# Designing a minibinder against an Acidiferrobacter hydrogenase maturation protease

The surface covered by the binder was a mostly hydrophobic patch on the helices of a hydrogenase maturation protease from Acidiferrobacter, bordered by acidic side chains and a neighbouring loop. The binder, 64 residues long, lay across it with two helices.

Target sequence: MESDAAEVDARSRPAEGRVVVLGLGNILQKDDGVGIHALRWLGADQGLAQTAHFVDGGTASFTLLETIESTESLIVLDAVVFDGRAGDVRVFEGADMDRLLSRRQAGSVHEVSLSEVLDMARLCDGLPVRRALIGVRPGEVSWGDTLSAPAHAALPRVGAEVRRLLRGWCNGSV

Starting binder: MERVRELYEELEEAFRLFRELLRQAKENGEASPEDAEELRSLFRELKSLDEEYTEEVERLRRRQ

All structures and changes in binding described here were computed, and none was checked by experiment. Each candidate was made from, and compared with, the best design so far, called the incumbent. Residues mentioned with numbers up to 53 belong to the binder, and those from 62 upward to the target.

## Phe18 to Trp

This replacement in the first helix was predicted to improve binding. Phe18 had touched only the target's Met120, whereas tryptophan also reached Val112 and Glu116. The larger ring probably covered more of the patch, and Trp18 was carried forward.

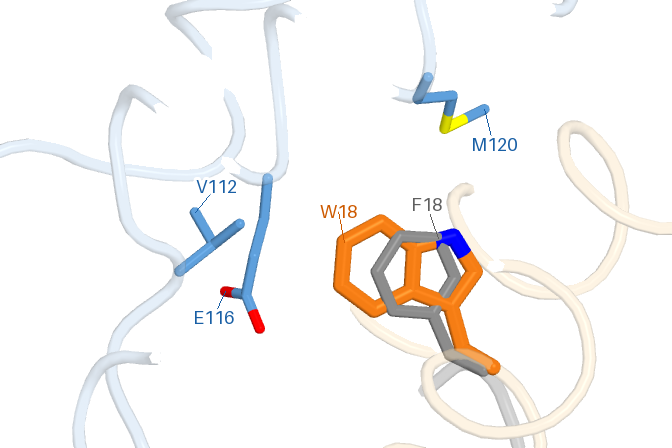
Phe18 to Trp beside Val112, Glu116 and Met120, with the old side chain gray, the new one orange and target residues blue. Here and below, any dashes link polar atoms that lie close in one sampled model; a bond that most other predictions lack is treated as absent in the text.

## Phe43 to Met, Lys47 to Arg

Together, these second-helix replacements were predicted to impair binding greatly. Phe43 had rested against the target's Phe62, Leu65 and Met120, and methionine lost Leu65. Arg47 stayed on Phe62 and reached Thr63, but lacked lysine's salt bridge to Glu66. Either loss could have mattered, and the incumbent stayed.

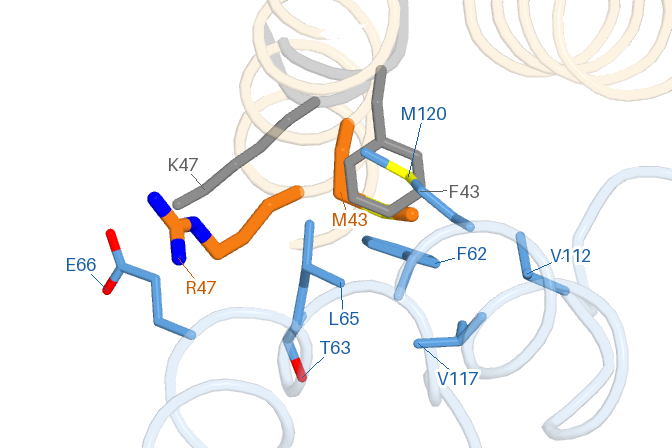
Phe43 to Met and Lys47 to Arg near target Phe62, Thr63, Leu65, Glu66 and Met120.

## Phe15 to Ile, Trp18 to Arg, Arg40 to Gln

This trio was predicted to impair binding severely and was discarded. No reliable bound arrangement emerged, so the new contacts were unknown. The replacements removed rings from the target's loop and Met120, along with the charge that had paired with Glu69.

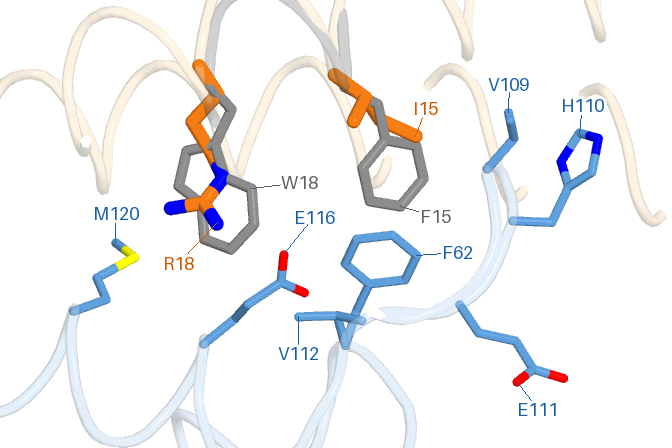
Phe15 to Ile and Trp18 to Arg, overlaid on the earlier pose near target Phe62, His110, Val112 and Met120.

## Glu12 to Thr, Leu22 to Tyr, Phe43 to Ala

A large impairment of binding was predicted here too, and the candidate, which could not be placed with confidence, was dropped. Glu12 had touched the target's Val109, and Leu22 had nestled against Glu116, Asp119 and Met120. Tyrosine may have crowded that spot, or alanine may have left a cavity where Phe43 had been.

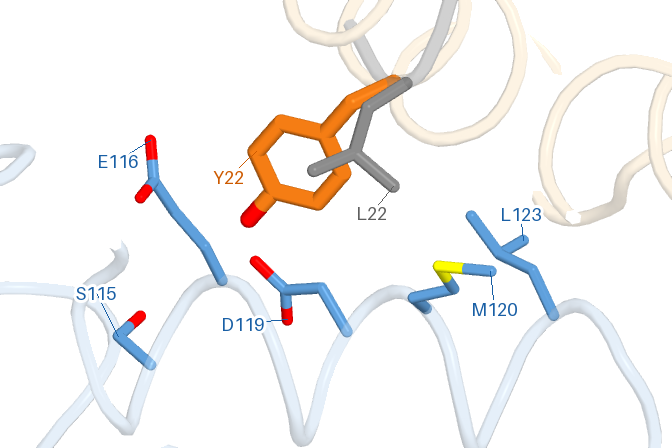
Leu22 to Tyr, overlaid on the earlier pose near target Glu116, Asp119 and Met120.

## Tyr8 to Ser, Lys47 to Phe

The pair was predicted to improve binding and became the incumbent. Serine in the first helix largely gave up tyrosine's contact with the target's His110. Phe47 traded the Glu66 salt bridge for packing against Thr63 while keeping Phe62. A ring beside Phe62 was a plausible gain, although neither replacement was tested alone.

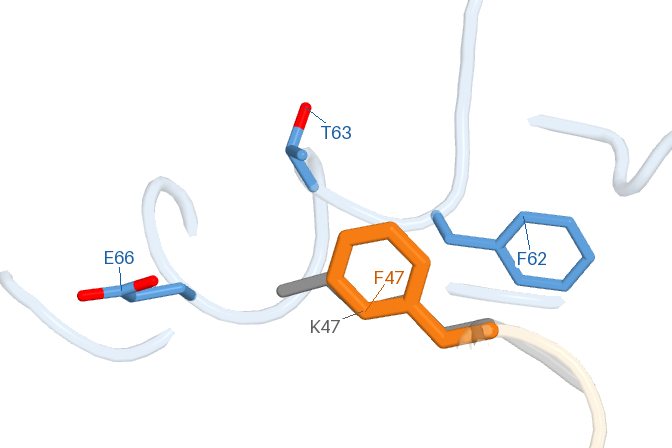
Lys47 to Phe beside target Phe62, Thr63 and Glu66.

## Arg19 to Thr

On its own, this first-helix replacement was predicted to impair binding greatly. Arginine had hydrogen-bonded to the target's backbone at Gly107, Ser108 and Glu111 and formed a salt bridge with Glu116. Threonine, short and uncharged, only grazed Glu116. Arginine apparently tied the loop and the adjacent helix to the binder, and it was retained.

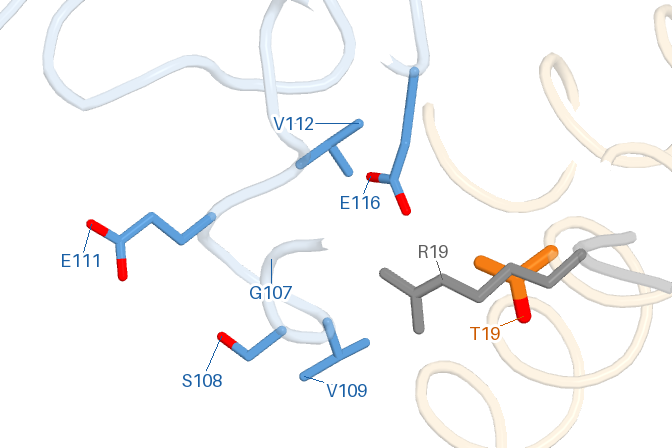
Arg19 to Thr beside target Gly107, Ser108, Glu111 and Glu116.

## Arg40 to His, Phe43 to Gln

Binding was predicted to be greatly impaired by these second-helix replacements, which were not kept. His40 still touched the target's Met120 and Cys124, but offered Glu69 a hydrogen bond in place of a salt bridge. Gln43 bonded to the Phe62 backbone and touched Leu65, yet lost the packing against Phe62 and Met120. A polar amide probably suited this greasy site poorly.

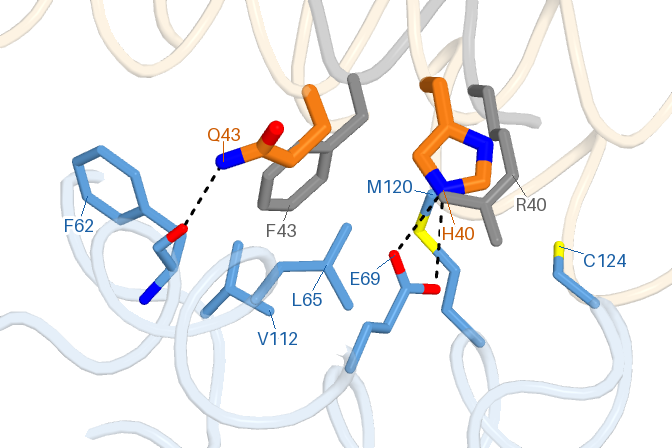
Arg40 to His and Phe43 to Gln near target Phe62, Leu65, Glu69 and Met120.

## Glu30 to Ser

Predicted binding was essentially unchanged by this replacement in the loop between the binder's helices. Both side chains merely brushed the target's Leu123, so little was at stake. Glu30 stayed.

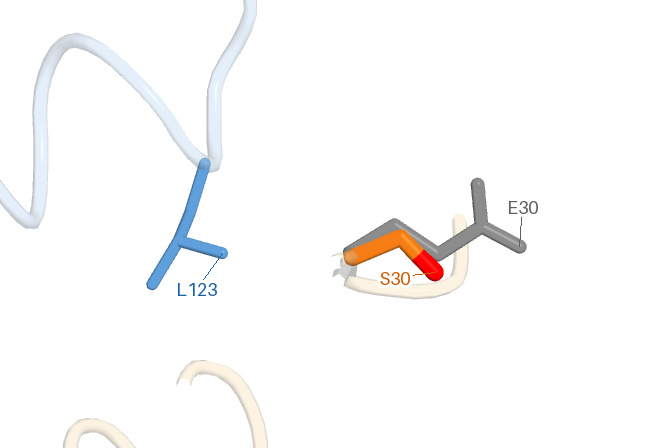
Glu30 to Ser near target Leu123.

## Glu12 to Ala, Phe15 to Val

Shrinking both first-helix residues was predicted to impair binding. Ala12 mostly withdrew from the target's Val109, and Val15 kept Phe62, Val109 and His110 but lost Glu111 and Val112. Ser8 gained a backbone hydrogen bond to His110, which apparently did not offset the thinner packing. The incumbent stood.

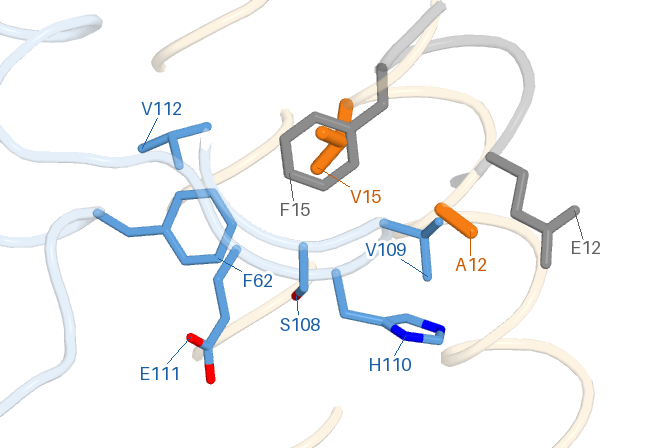
Glu12 to Ala and Phe15 to Val near target Phe62 and Val109 through Val112.

## Phe15 to Val, Ala25 to Leu, Leu46 to Ala

This combination was predicted to improve binding, and all three replacements were carried forward. Val15 now touched only the target's Val109. Leu25, in the first helix, offered a larger hydrophobic group to Leu123, while Ala46, in the second, still met Phe62. The binder's Leu39 also gained Met120 and Leu123. Better packing around Leu123 may have outweighed the losses at the loop, but no single replacement could be credited.

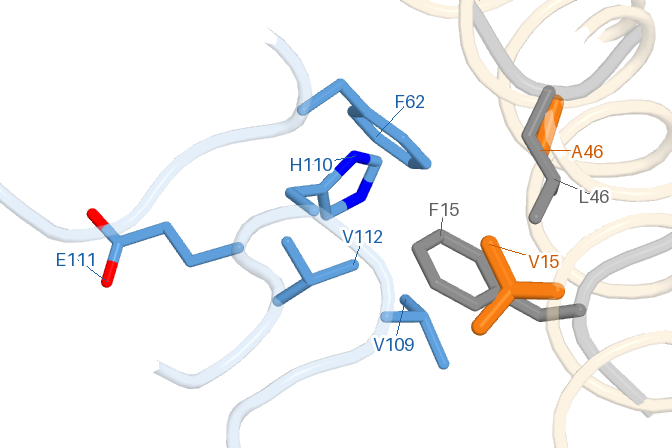
Phe15 to Val and Leu46 to Ala near target Phe62, Val109 and His110.

## Arg19 to Gln, Arg40 to Lys

Replacing both arginines was predicted to impair binding, so both stayed. Gln19 hydrogen-bonded to the target's Glu116 but lost the salt bridge and the bonds to the loop backbone. Lys40 kept Met120 and Cys124 without pairing with Glu69. Positive charge alone seemed insufficient there, perhaps because arginine reaches farther.

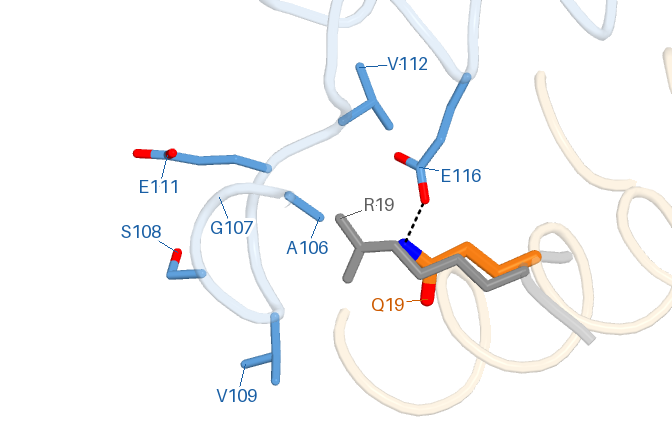
Arg19 to Gln beside target Gly107, Ser108, Glu111 and Glu116.

## Glu12 to Ala, Asp50 to Ser

These replacements were predicted to improve binding and gave a new incumbent. Ala12 again only skimmed the target's Val109 and His110, but Ser8 gained hydrogen bonds to His110 and Val15 packed against it. Ser50, in the second helix, kept aspartate's contact with Phe62. Removing negative charges may have helped against this acidic target. Ala12 and Val15, earlier predicted to impair binding together, were now both present, so their surroundings seemed to matter.

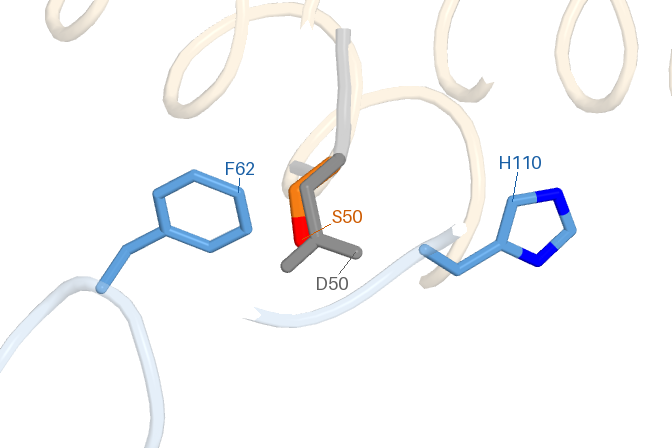
Asp50 to Ser with target Phe62 and His110.

## Phe43 to Leu

This single replacement was predicted to impair binding. Leucine kept the target's Phe62 and Leu65 and picked up Val112, but lost Met120, while the binder's Leu25 slipped off Leu123. Hydrophobicity alone appeared insufficient, with the broad ring better able to span the patch. Phe43 was retained.

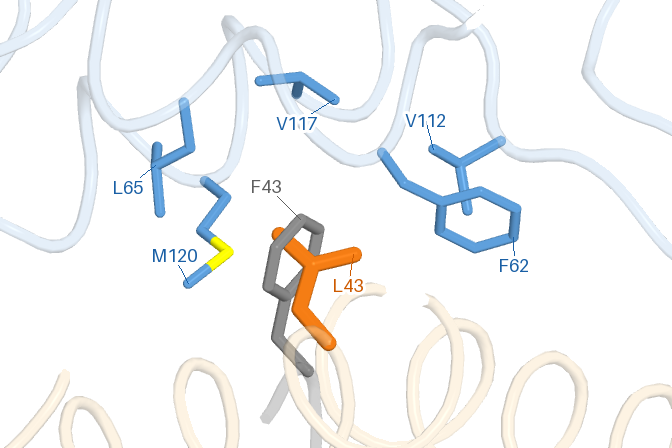
Phe43 to Leu among target Phe62, Leu65, Val112 and Met120.

## Trp18 to Phe, Phe43 to Asp

The prediction for this pair was greatly impaired binding, and it was rejected. Phe18 held only the target's Val112, losing Glu116 and Met120. Asp43 hydrogen-bonded to Thr63 and abandoned Phe62, Leu65 and Met120. Neither position now covered Met120, and a charge beside the hydrophobic patch was probably costly, despite a new salt bridge from the binder's Arg44 to Glu66.

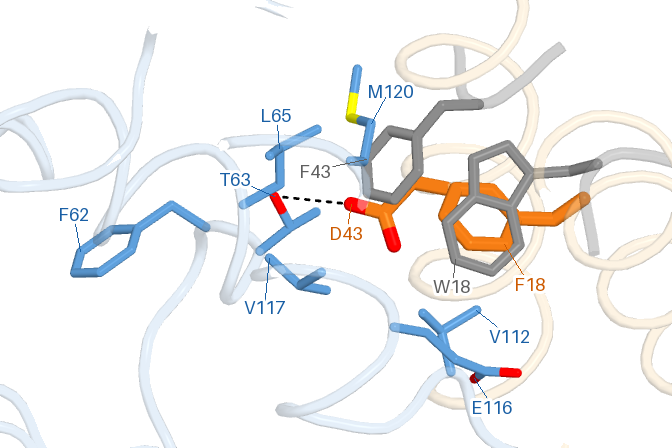
Trp18 to Phe and Phe43 to Asp near target Phe62, Thr63, Val112 and Met120.

## Trp18 to Val, Arg40 to Val

The two valines were predicted to impair binding heavily and were not adopted. Val18 scarcely reached the target's Val112 and Met120. Val40 lost the Glu69 salt bridge and Met120, and only grazed Cys124. Both seemed too short to cross the gap.

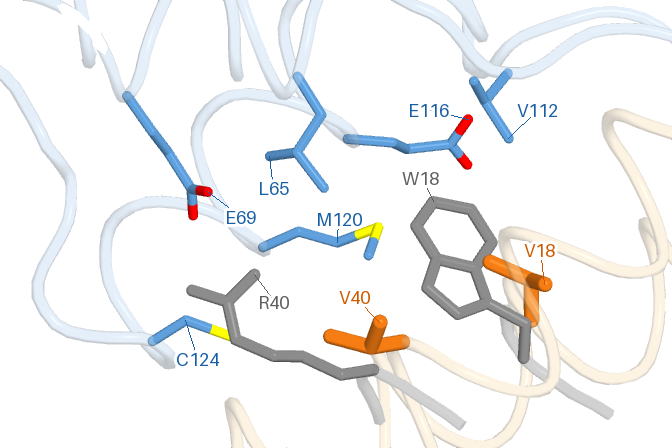
Trp18 to Val and Arg40 to Val near target Glu69, Val112, Met120 and Cys124.

## Ser8 to Tyr, Ala46 to Leu, Phe47 to Lys

Restoring these starting residues was predicted to impair binding greatly, leaving the incumbent in place. Tyr8 packed and hydrogen-bonded with the target's His110, though serine's backbone bond was gone, and Leu46 still met Phe62. Lys47 touched only Thr63, without regaining Glu66. Losing the ring contact with Phe62 was a plausible cause, but Val15 also lost Val109 and Arg19 lost Gly107.

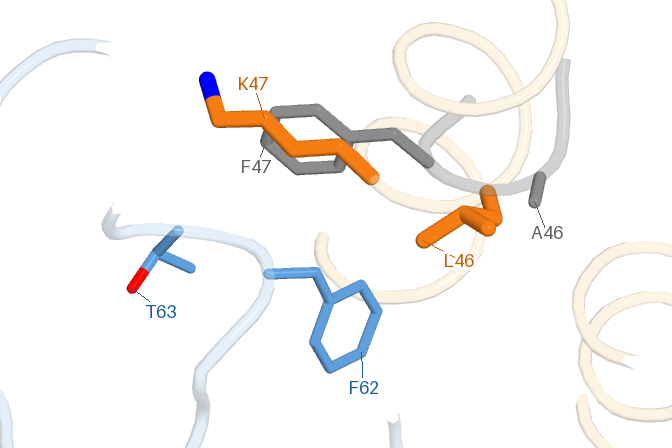
Ala46 to Leu and Phe47 to Lys beside target Phe62 and Thr63.

## Glu30 to Arg, Phe47 to Tyr

This candidate was predicted to leave binding about the same and was not taken up. Arg30 remained as distant a neighbour of the target's Leu123 as glutamate had been. Tyr47 reproduced phenylalanine's contacts with Phe62 and Thr63, suggesting that either ring would serve.

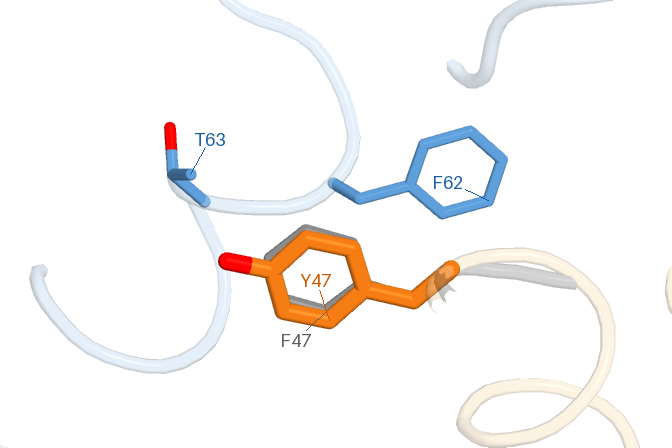
Phe47 to Tyr beside target Phe62 and Thr63.

## Leu39 to Lys, Arg40 to Lys, Phe47 to Val

These second-helix replacements were predicted to impair binding severely and were set aside. No dependable model of the complex resulted. They put a charge where leucine had touched the target's Met120, altered Glu69's partner and removed a ring from Phe62, any of which could have contributed.

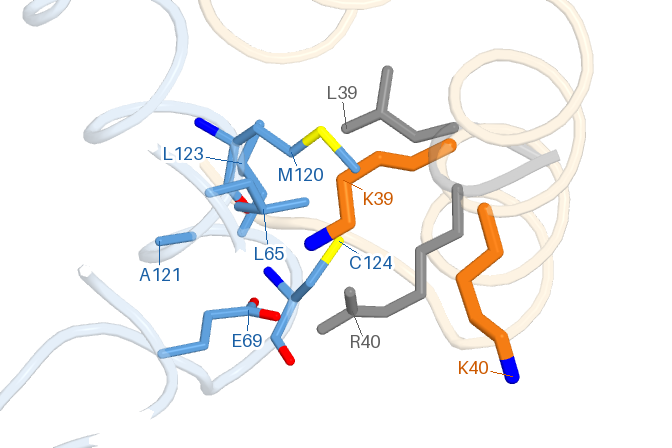
Leu39 to Lys and Arg40 to Lys, overlaid on the earlier pose near target Glu69, Met120 and Cys124.

## Leu39 to Tyr, Arg40 to His, Ala46 to Gly

A large impairment of binding was predicted for this set, which was discarded. Tyr39 kept the target's Met120, added Leu65 and Cys124, and hydrogen-bonded to Glu69. However, His40 lost the salt bridge and its packing, Gly46 nearly left Phe62, and Phe43 came off Met120. Tyrosine may have displaced its neighbours, and glycine may have loosened the helix.

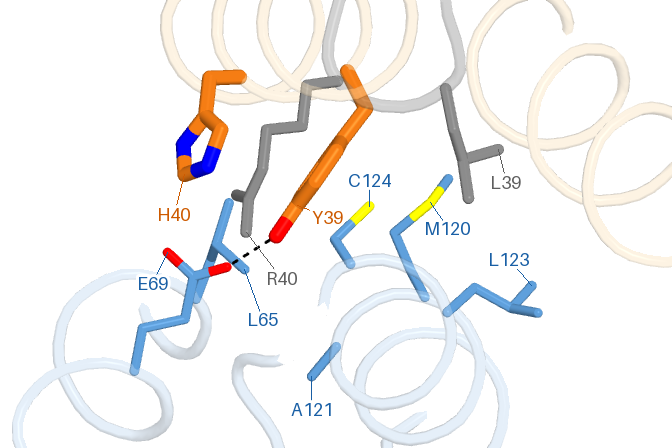
Leu39 to Tyr and Arg40 to His near target Leu65, Glu69, Met120 and Cys124.

## The resulting design

The best design was the incumbent made by Glu12 to Ala and Asp50 to Ser, which also carried Ser8, Val15, Trp18, Leu25, Ala46 and Phe47. Its interface was modelled with confidence, and it was predicted to bind far better than the starting binder.

Final binder: MERVRELSEELAEAVRLWRELLRQLKENGEASPEDAEELRSLFREAFSLSEEYTEEVERLRRRQ

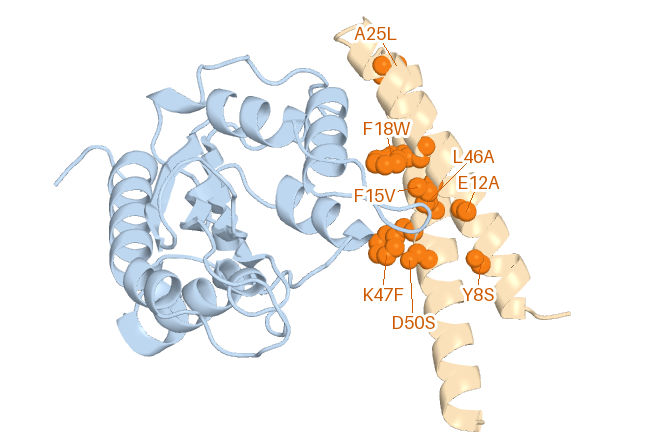
The final complex, with the target pale blue, the binder pale orange and side chains differing from the start as orange spheres.

## What this target wanted from a binder

The predictions favored large rings over the hydrophobic patch: Trp18 against the target's Val112 and Met120, and Phe43 spanning Phe62, Leu65 and Met120. Single replacements supported both. Grouped replacements pointed to phenylalanine or tyrosine at binder position 47, beside Phe62. Leucines at 22, 25 and 39 completed the cover of Met120 and Leu123.

At the rim, the predictions favored Arg19, which joined the target's loop backbone and Glu116. Arg40, paired with Glu69, also appeared important, although it was never replaced alone. Lys26 paired with Asp119 but went untested. Small residues at 8, 12, 15, 46 and 50 worked in combination, and position 30 tolerated varied side chains.

The changes to avoid, by these predictions, were shrinking the ring at 18 or 43, bringing polar or charged groups onto the hydrophobic patch, and replacing Arg19 or Arg40 with shorter side chains.